Student: The target is a pyrophosphatase: MTLNEMAEQIEAVANRYAQEINITRDDDWYVFKLQEELGELTQKFLMMSNRARQKGFSPEEIRRQFEDEVADTFSLVVLLARHFKVDLETAVDRKWFKYLKE

The starting nanobody, numbered sequentially like the target: QVQLQESGGGLEQAGDSLRLSCAASGLTFSIFGFGWFRQAPGKEREFVAYISPNGGSTYYTNSVKGRFTISRDNAKNTVYLQMNSLKPEDTAVYYCARKLLFGAPYKESDYDYWGQGTQVTVSS

Predicted complex (target, then binder):
Amino acid sequence: MTLNEMAEQIEAVANRYAQEINITRDDDWYVFKLQEELGELTQKFLMMSNRARQKGFSPEEIRRQFEDEVADTFSLVVLLARHFKVDLETAVDRKWFKYLKE
Amino acid sequence: QVQLQESGGGLEQAGDSLRLSCAASGLTFSIFGFGWFRQAPGKEREFVAYISPNGGSTYYTNSVKGRFTISRDNAKNTVYLQMNSLKPEDTAVYYCARKLLFGAPYKESDYDYWGQGTQVTVSS
């Protein structure tokens, strides 16, 4: 699956949810939601490294919750990029992949 | 209009089993995860169990692991909580709730719609 194909499916899920729960995804929503999800990711990292309450979950369950937060964070970056018309492949190629050259 | 209606609560003896149901309407049931929470007298509401939209992921609070099973029937728009080996500590009002797309299964703030609750009372 290409990045563009994944982005289309992520948008389809997000759009269906937004319609169902009757929310508007304006410019602010993407930025604030990403900040919120980074907080969630940090929480799971602290739990996984035994620096926060385990809440009765096993290490395996905490690890899965951490993976889910990574997926949430990634999906929000993809949604934000799509909303602001950022071509992620082009931007990453320009900013990061030049360092692969000798 | 989204509605969540719990049923199946009652008075049970320790060691008995009970099955709670949560009938959902006014929504596209299959795209949402659901959770059960409970609130004992004088205590804060606590997470009990979560089930993902396709049923492939479940989470339980530690005190119910091995005793409670969350399940769903997407054809009936219903979530279930099978409660086996009941203990007096399980006495509470049990709520079902609809999980939002993002966030954690145990956080109340990540659920946007809640049922009215059903009382479960377990005597020793």

Tutor: Every structure and change in binding here is predicted, not measured.

Student: Binder Phe32 rests on target Tyr17, Glu20 and Ile21, Leu100 touches Ile21, and Asn54 has no steady partner. Does F32Y+N54S+L100I at least match the starting design?

Tutor: No, it is predicted to fall far short. No reliable pose emerges, so contacts cannot explain why.

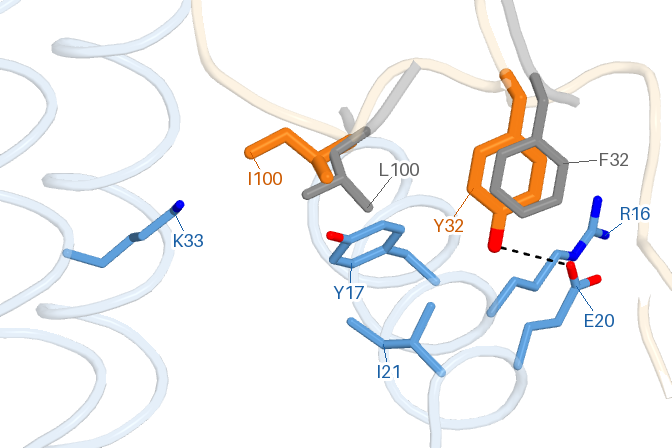
F32Y and L100I near target Tyr17, Glu20 and Ile21, with old side chains gray, new ones orange and target residues blue. Throughout, dashed lines are the polar contacts of just the one model drawn; some don't hold up in repeat predictions, and the text doesn't count them.

Student: Binder Ala104 grazes target Glu40, Lys44 and Glu69. Is A104S worth keeping?

Tutor: Yes, predicted binding improves. Serine hydrogen-bonds to Glu40 and Lys44, although binder Tyr106 loses its bond to Lys44. A small hydroxyl probably suits these charged surroundings better than a methyl. This becomes the working design.

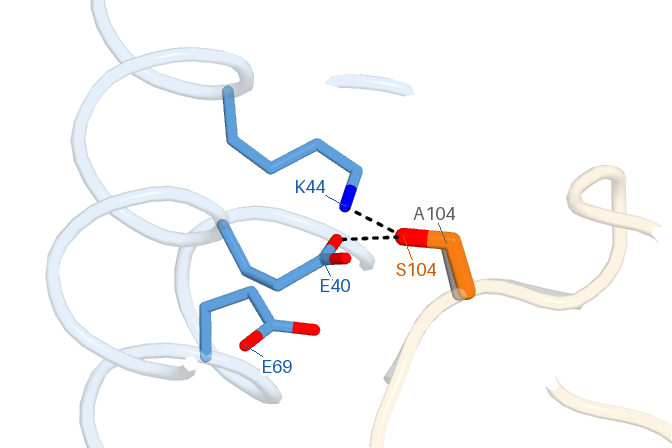
A104S beside target Glu40, Lys44 and Glu69.

Student: Binder Ile31 contacts target Arg16 and Tyr17; Phe102 contacts Trp29, Lys33, Glu37, Asp72 and Leu76; Tyr106 contacts Lys44, Lys55 and Phe57. How would you classify binding with I31N+F102Y+Y106D?

Tutor: Decreased, in the prediction. Asn31 hydrogen-bonds to target Glu20, and Asp106 forms salt bridges with both lysines, while Tyr102 trades Asp72 for Tyr17. The new polar bonds look favorable, but something apparently outweighs them.

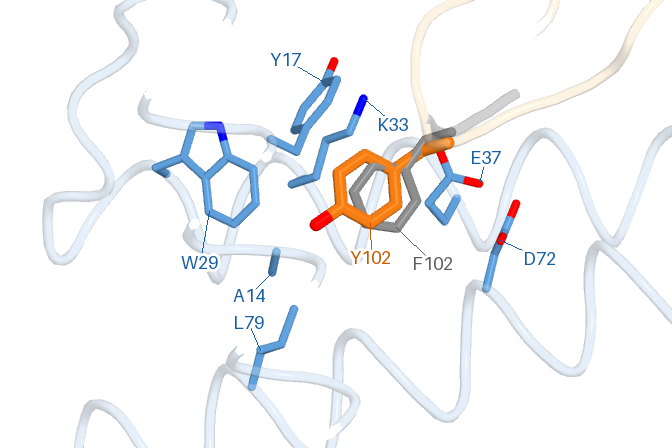
F102Y among target Tyr17, Trp29, Lys33 and Asp72.

Student: Does binding survive F102Y alone, with Phe102 starting from those same contacts?

Tutor: No, modelled binding weakens. The ring again leaves target Asp72 for Tyr17. This partly hydrophobic site may accommodate the extra hydroxyl poorly, which could also explain the previous mutant.

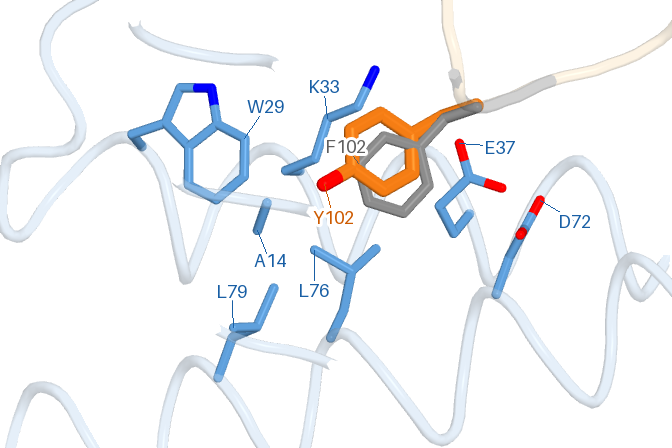
F102Y with target Trp29, Asp72 and Leu76.

Student: Binder Leu101 lies against target Val13 and Tyr17, Gly103 skims Glu37, Glu40, Glu69 and Asp72, and Asp112 brushes Ile21. What affinity change is expected for L101S+G103K+D112E?

Tutor: A large predicted decrease, with no dependable pose. Lost hydrophobic packing at 101 or crowding at 103 could be responsible.

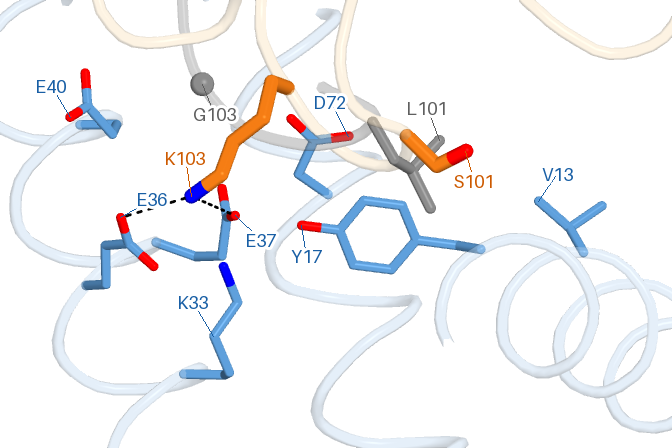
G103K and L101S near target Val13, Tyr17, Glu37 and Asp72.

Student: Binder Ile31 contacts target Arg16 and Tyr17, Leu100 packs against Ile21, and Arg98 grazes it. Would I31N+R98L+L100S tighten or loosen the grip?

Tutor: Tighten it, by prediction, so all three carry forward. Asn31 hydrogen-bonds to target Glu20, while Leu98 and Ser100 make little contact. Binder Leu101 gains target Ala14, and Gly103's backbone bonds to Asp72. The CDR3 loop may seat better, though no single substitution can take credit.

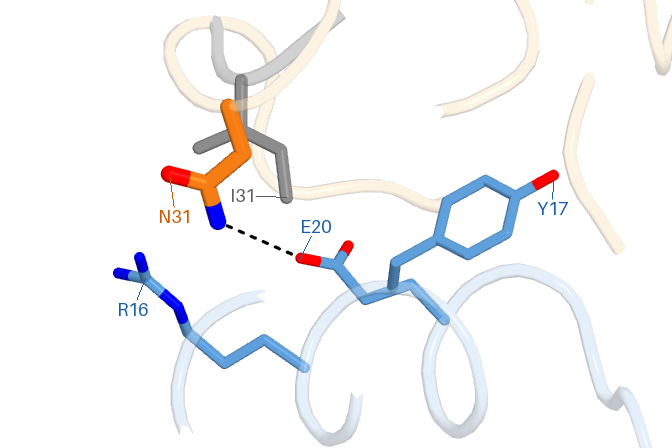
I31N beside target Arg16, Tyr17 and Glu20.

Student: Binder Ser57 and Thr58 lack steady partners, and Tyr106 lies against target Lys44, Met47, Lys55 and Phe57. Does S57N+T58Y+Y106D at least equal the working design?

Tutor: Yes, and it is predicted to surpass it, becoming the new working design. Asp106 pairs with both lysines and keeps Phe57. Binder Ser104 exchanges target Lys44 for Glu69, while Asn57 and Tyr58 only graze the surface. Charge pairing plausibly helps, but three substitutions arrive together.

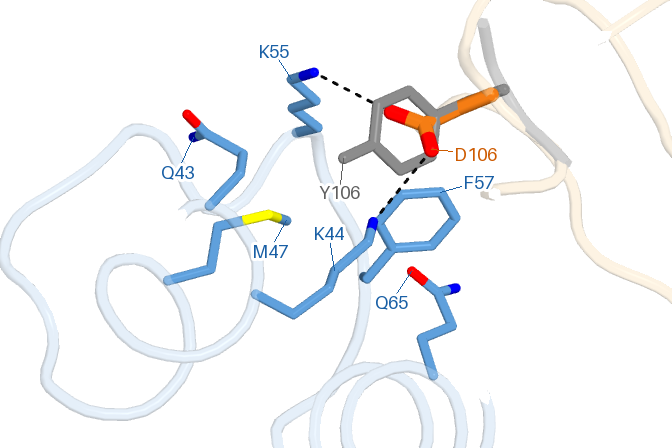
Y106D among target Lys44, Lys55 and Phe57.

Student: Binder Leu101 now contacts target Val13, Ala14 and Tyr17, Ser104 bonds to Glu40 and Glu69, and Asp106 pairs with the lysines. Is L101I+S104G+D106S worth adopting?

Tutor: Not especially; predicted binding barely changes, and the working design stays. Ile101 keeps only target Tyr17, Gly104 retains the backbone bonds, and the salt bridges at 106 vanish. New contacts, binder Tyr59 with target Arg64 and binder Ser100 with Tyr17, may compensate. Those salt bridges seem dispensable here.

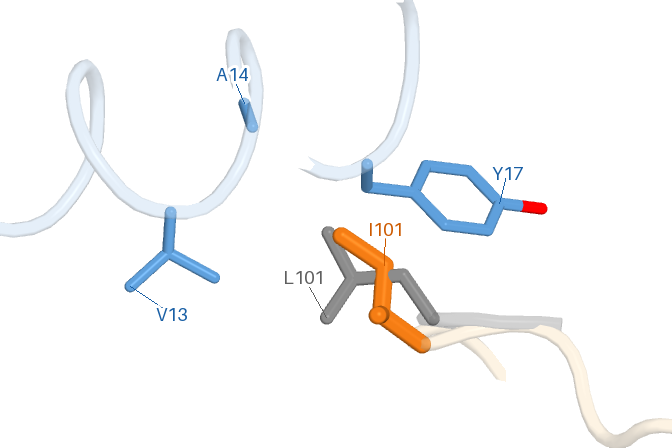
L101I against target Val13, Ala14 and Tyr17.

Student: Binder Phe32 covers target Tyr17, Glu20 and Ile21, Gly103's backbone bonds to Glu37 and Asp72, and Asp106 has its lysines. Is binding increased, decreased or unchanged with F32L+G103P+D106N?

Tutor: Sharply decreased, computationally, with no trustworthy pose. Proline lacks the backbone NH that glycine can offer those carboxylates, making it one suspect.

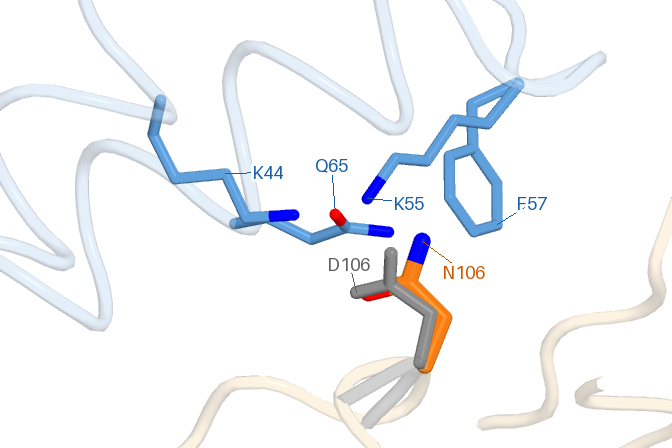
D106N laid onto the earlier design's pose, near target Lys44, Lys55 and Phe57.

Student: Binder Phe32 and Phe102 have their original partners, and Asp112 bonds to target Tyr17 and touches Ile21. Does binding come through F32W+F102L+D112I intact?

Tutor: No, it is expected to weaken. Trp32 adds a hydrogen bond to target Glu20, but binder Asn31 loses its own. Leu102 gives up target Lys33, and Ile112 cannot bond to Tyr17. Leucine may fill the 102 site less fully than phenylalanine.

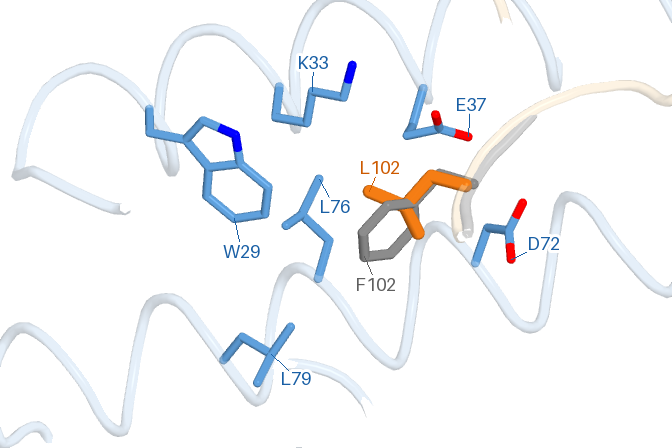
F102L among target Trp29, Lys33 and Leu76.

Student: Binder Tyr59 rests on target Phe57, Glu61 and Gln65, Gly103 bonds to Glu37 and Asp72, and Asp112 to Tyr17. How should affinity change with Y59I+G103E+D112Y?

Tutor: It drops steeply in the prediction, and the pose is uncertain. Glu103 would bring bulk and negative charge into an acidic patch, though the other substitutions could also hurt.

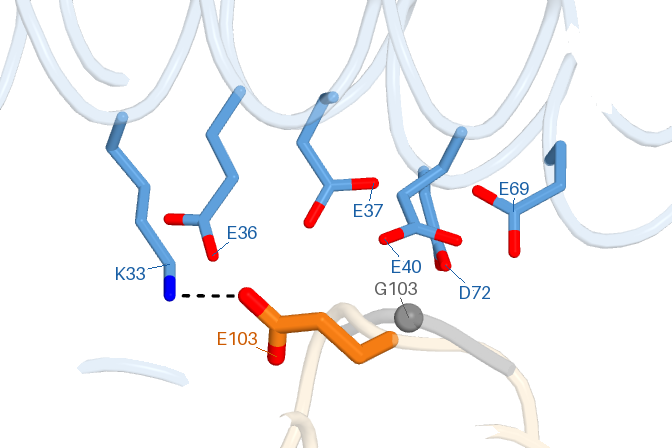
G103E near target Glu37, Glu40 and Asp72.

Student: Binder Ser100 brushes target Tyr17, with Gly103 and Asp112 bonded as before. Does S100I+G103R+D112L tighten or loosen the hold?

Tutor: It loosens the modelled hold greatly. Arg103 forms salt bridges with target Glu36 and Glu40, but sits near positive Lys33 and loses glycine's backbone bonds. Leu112 drops the Tyr17 bond, and Ile100 adds little. Complementary charge apparently cannot make up for these losses.

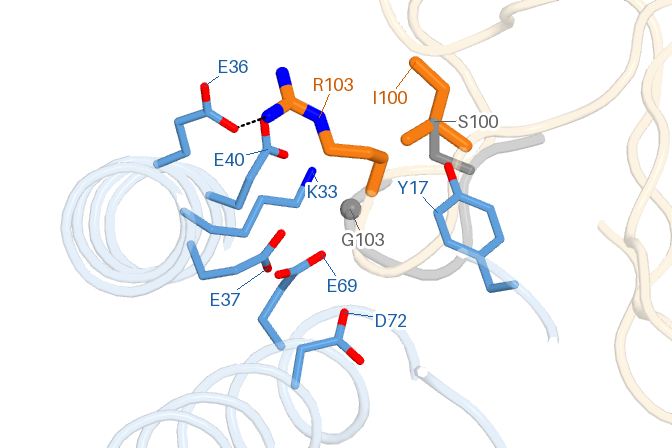
G103R and S100I with target Tyr17, Lys33, Glu36 and Glu40.

Student: Binder Tyr59 and Asp106 both touch target Phe57, and Gly103 bonds to Glu37 and Asp72. Can Y59D+G103Q+D106H match the working design?

Tutor: No, it is predicted to fall well below, without a credible pose. Aspartate might repel target Glu61, and glutamine might crowd the loop.

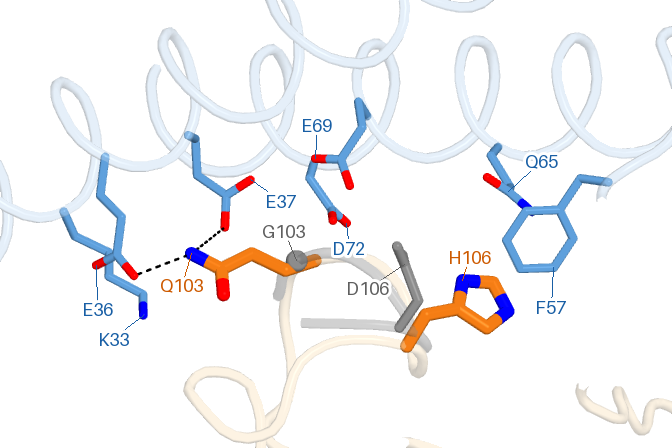
G103Q and D106H near target Glu37, Phe57 and Asp72.

Student: Binder Asn31 contacts target Arg16 and Glu20, Leu101 contacts Val13, Ala14 and Tyr17, and Ser104 bonds to Glu40 and Glu69. Would N31R+L101V+S104Q be worth keeping?

Tutor: No, computed binding declines. Arg31 pairs with target Glu20 but approaches like-charged Arg16. Gln104 reaches target Lys44 and Gln65 while losing the backbone bonds to Glu40 and Glu69. Val101 keeps only Tyr17, but so did isoleucine in a mutant that held level, so suspicion leans toward 31 and 104.

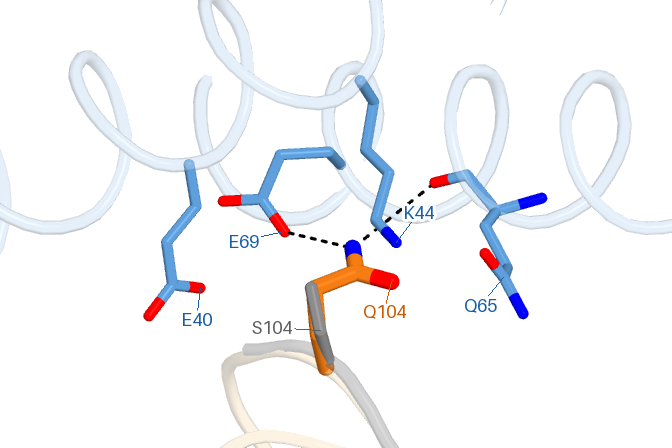
S104Q among target Glu40, Lys44, Gln65 and Glu69.

Student: Binder Leu101 has those same partners, Asp106 pairs with target Lys44 and Lys55, and Lys107 leans on Glu40. How do you classify binding with L101D+D106R+K107W?

Tutor: Greatly decreased, in the model, with no convincing pose. Aspartate on a hydrophobic patch and arginine beside two lysines are both plausible causes.

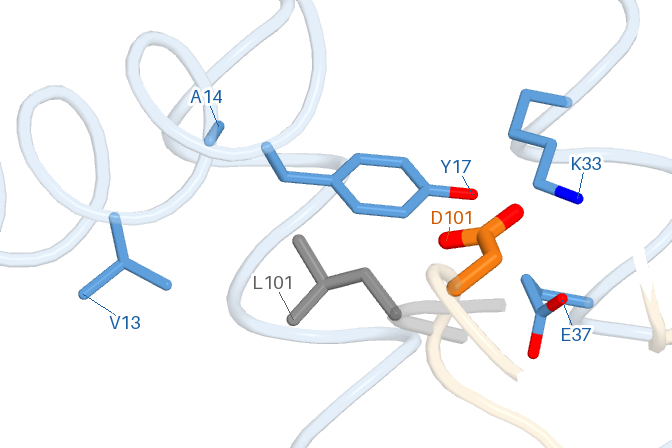
L101D laid onto the earlier design's pose, near target Val13, Ala14 and Tyr17.

Student: Binder Gly103 and Ser104 bond to target Glu37, Asp72, Glu40 and Glu69, and Tyr113 touches Ile21 and bonds to its backbone. Does binding survive G103S+S104T+Y113L?

Tutor: No, predicted binding weakens severely. Ser103 only grazes the carboxylates, Thr104 rests on target Lys44 and Glu69 without hydrogen bonds, and Leu113 loses steady contact. Even small additions may keep this backbone from approaching closely.

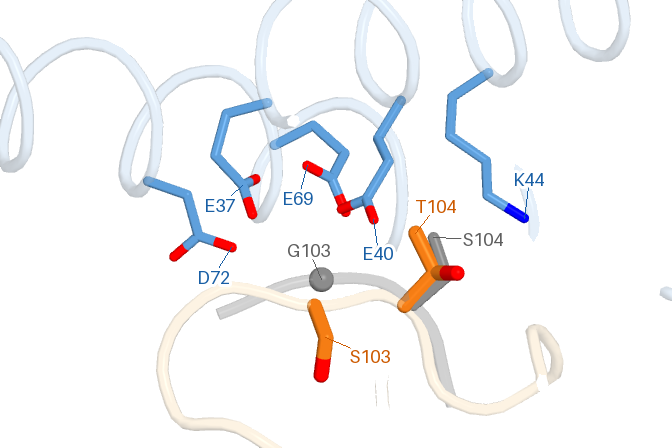
S104T and G103S among target Glu37, Lys44, Glu69 and Asp72.

Student: Which design is best overall?

Tutor: The one carrying I31N+S57N+T58Y+R98L+L100S+A104S+Y106D, with a confident modelled interface and far better predicted binding than the start: QVQLQESGGGLEQAGDSLRLSCAASGLTFSNFGFGWFRQAPGKEREFVAYISPNGGNYYYTNSVKGRFTISRDNAKNTVYLQMNSLKPEDTAVYYCALKSLFGSPDKESDYDYWGQGTQVTVSS

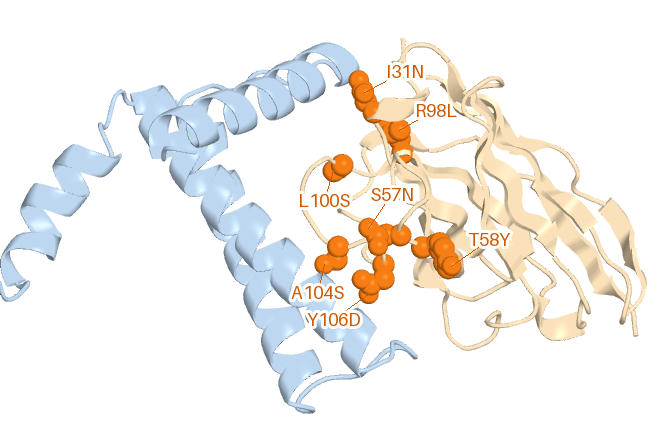
The final complex, target pale blue and binder pale orange, with side chains that differ from the start as orange spheres.

Student: What does this target want from a binder?

Tutor: The predictions favor a close-fitting CDR3: a hydrophobic residue at 101 against target Tyr17, and phenylalanine at 102 against Trp29 and Leu76. They favor glycine at 103 and serine or glycine at 104, offering backbone bonds to the target's acidic patch. At 106, aspartate suits target Lys44 and Lys55, though serine appears tolerable.

Around this core, the best design has Asn31 bonding to target Glu20, Phe32 and Tyr113 on target Ile21, Asp112 bonding to target Tyr17, and Tyr59 on target Phe57.

The predictions disfavor tyrosine at 102 and, less certainly, polar residues at 101 and larger ones at 104. Above all, they favor leaving Gly103 alone: every mutant replacing it fares far worse, although each also carries other substitutions.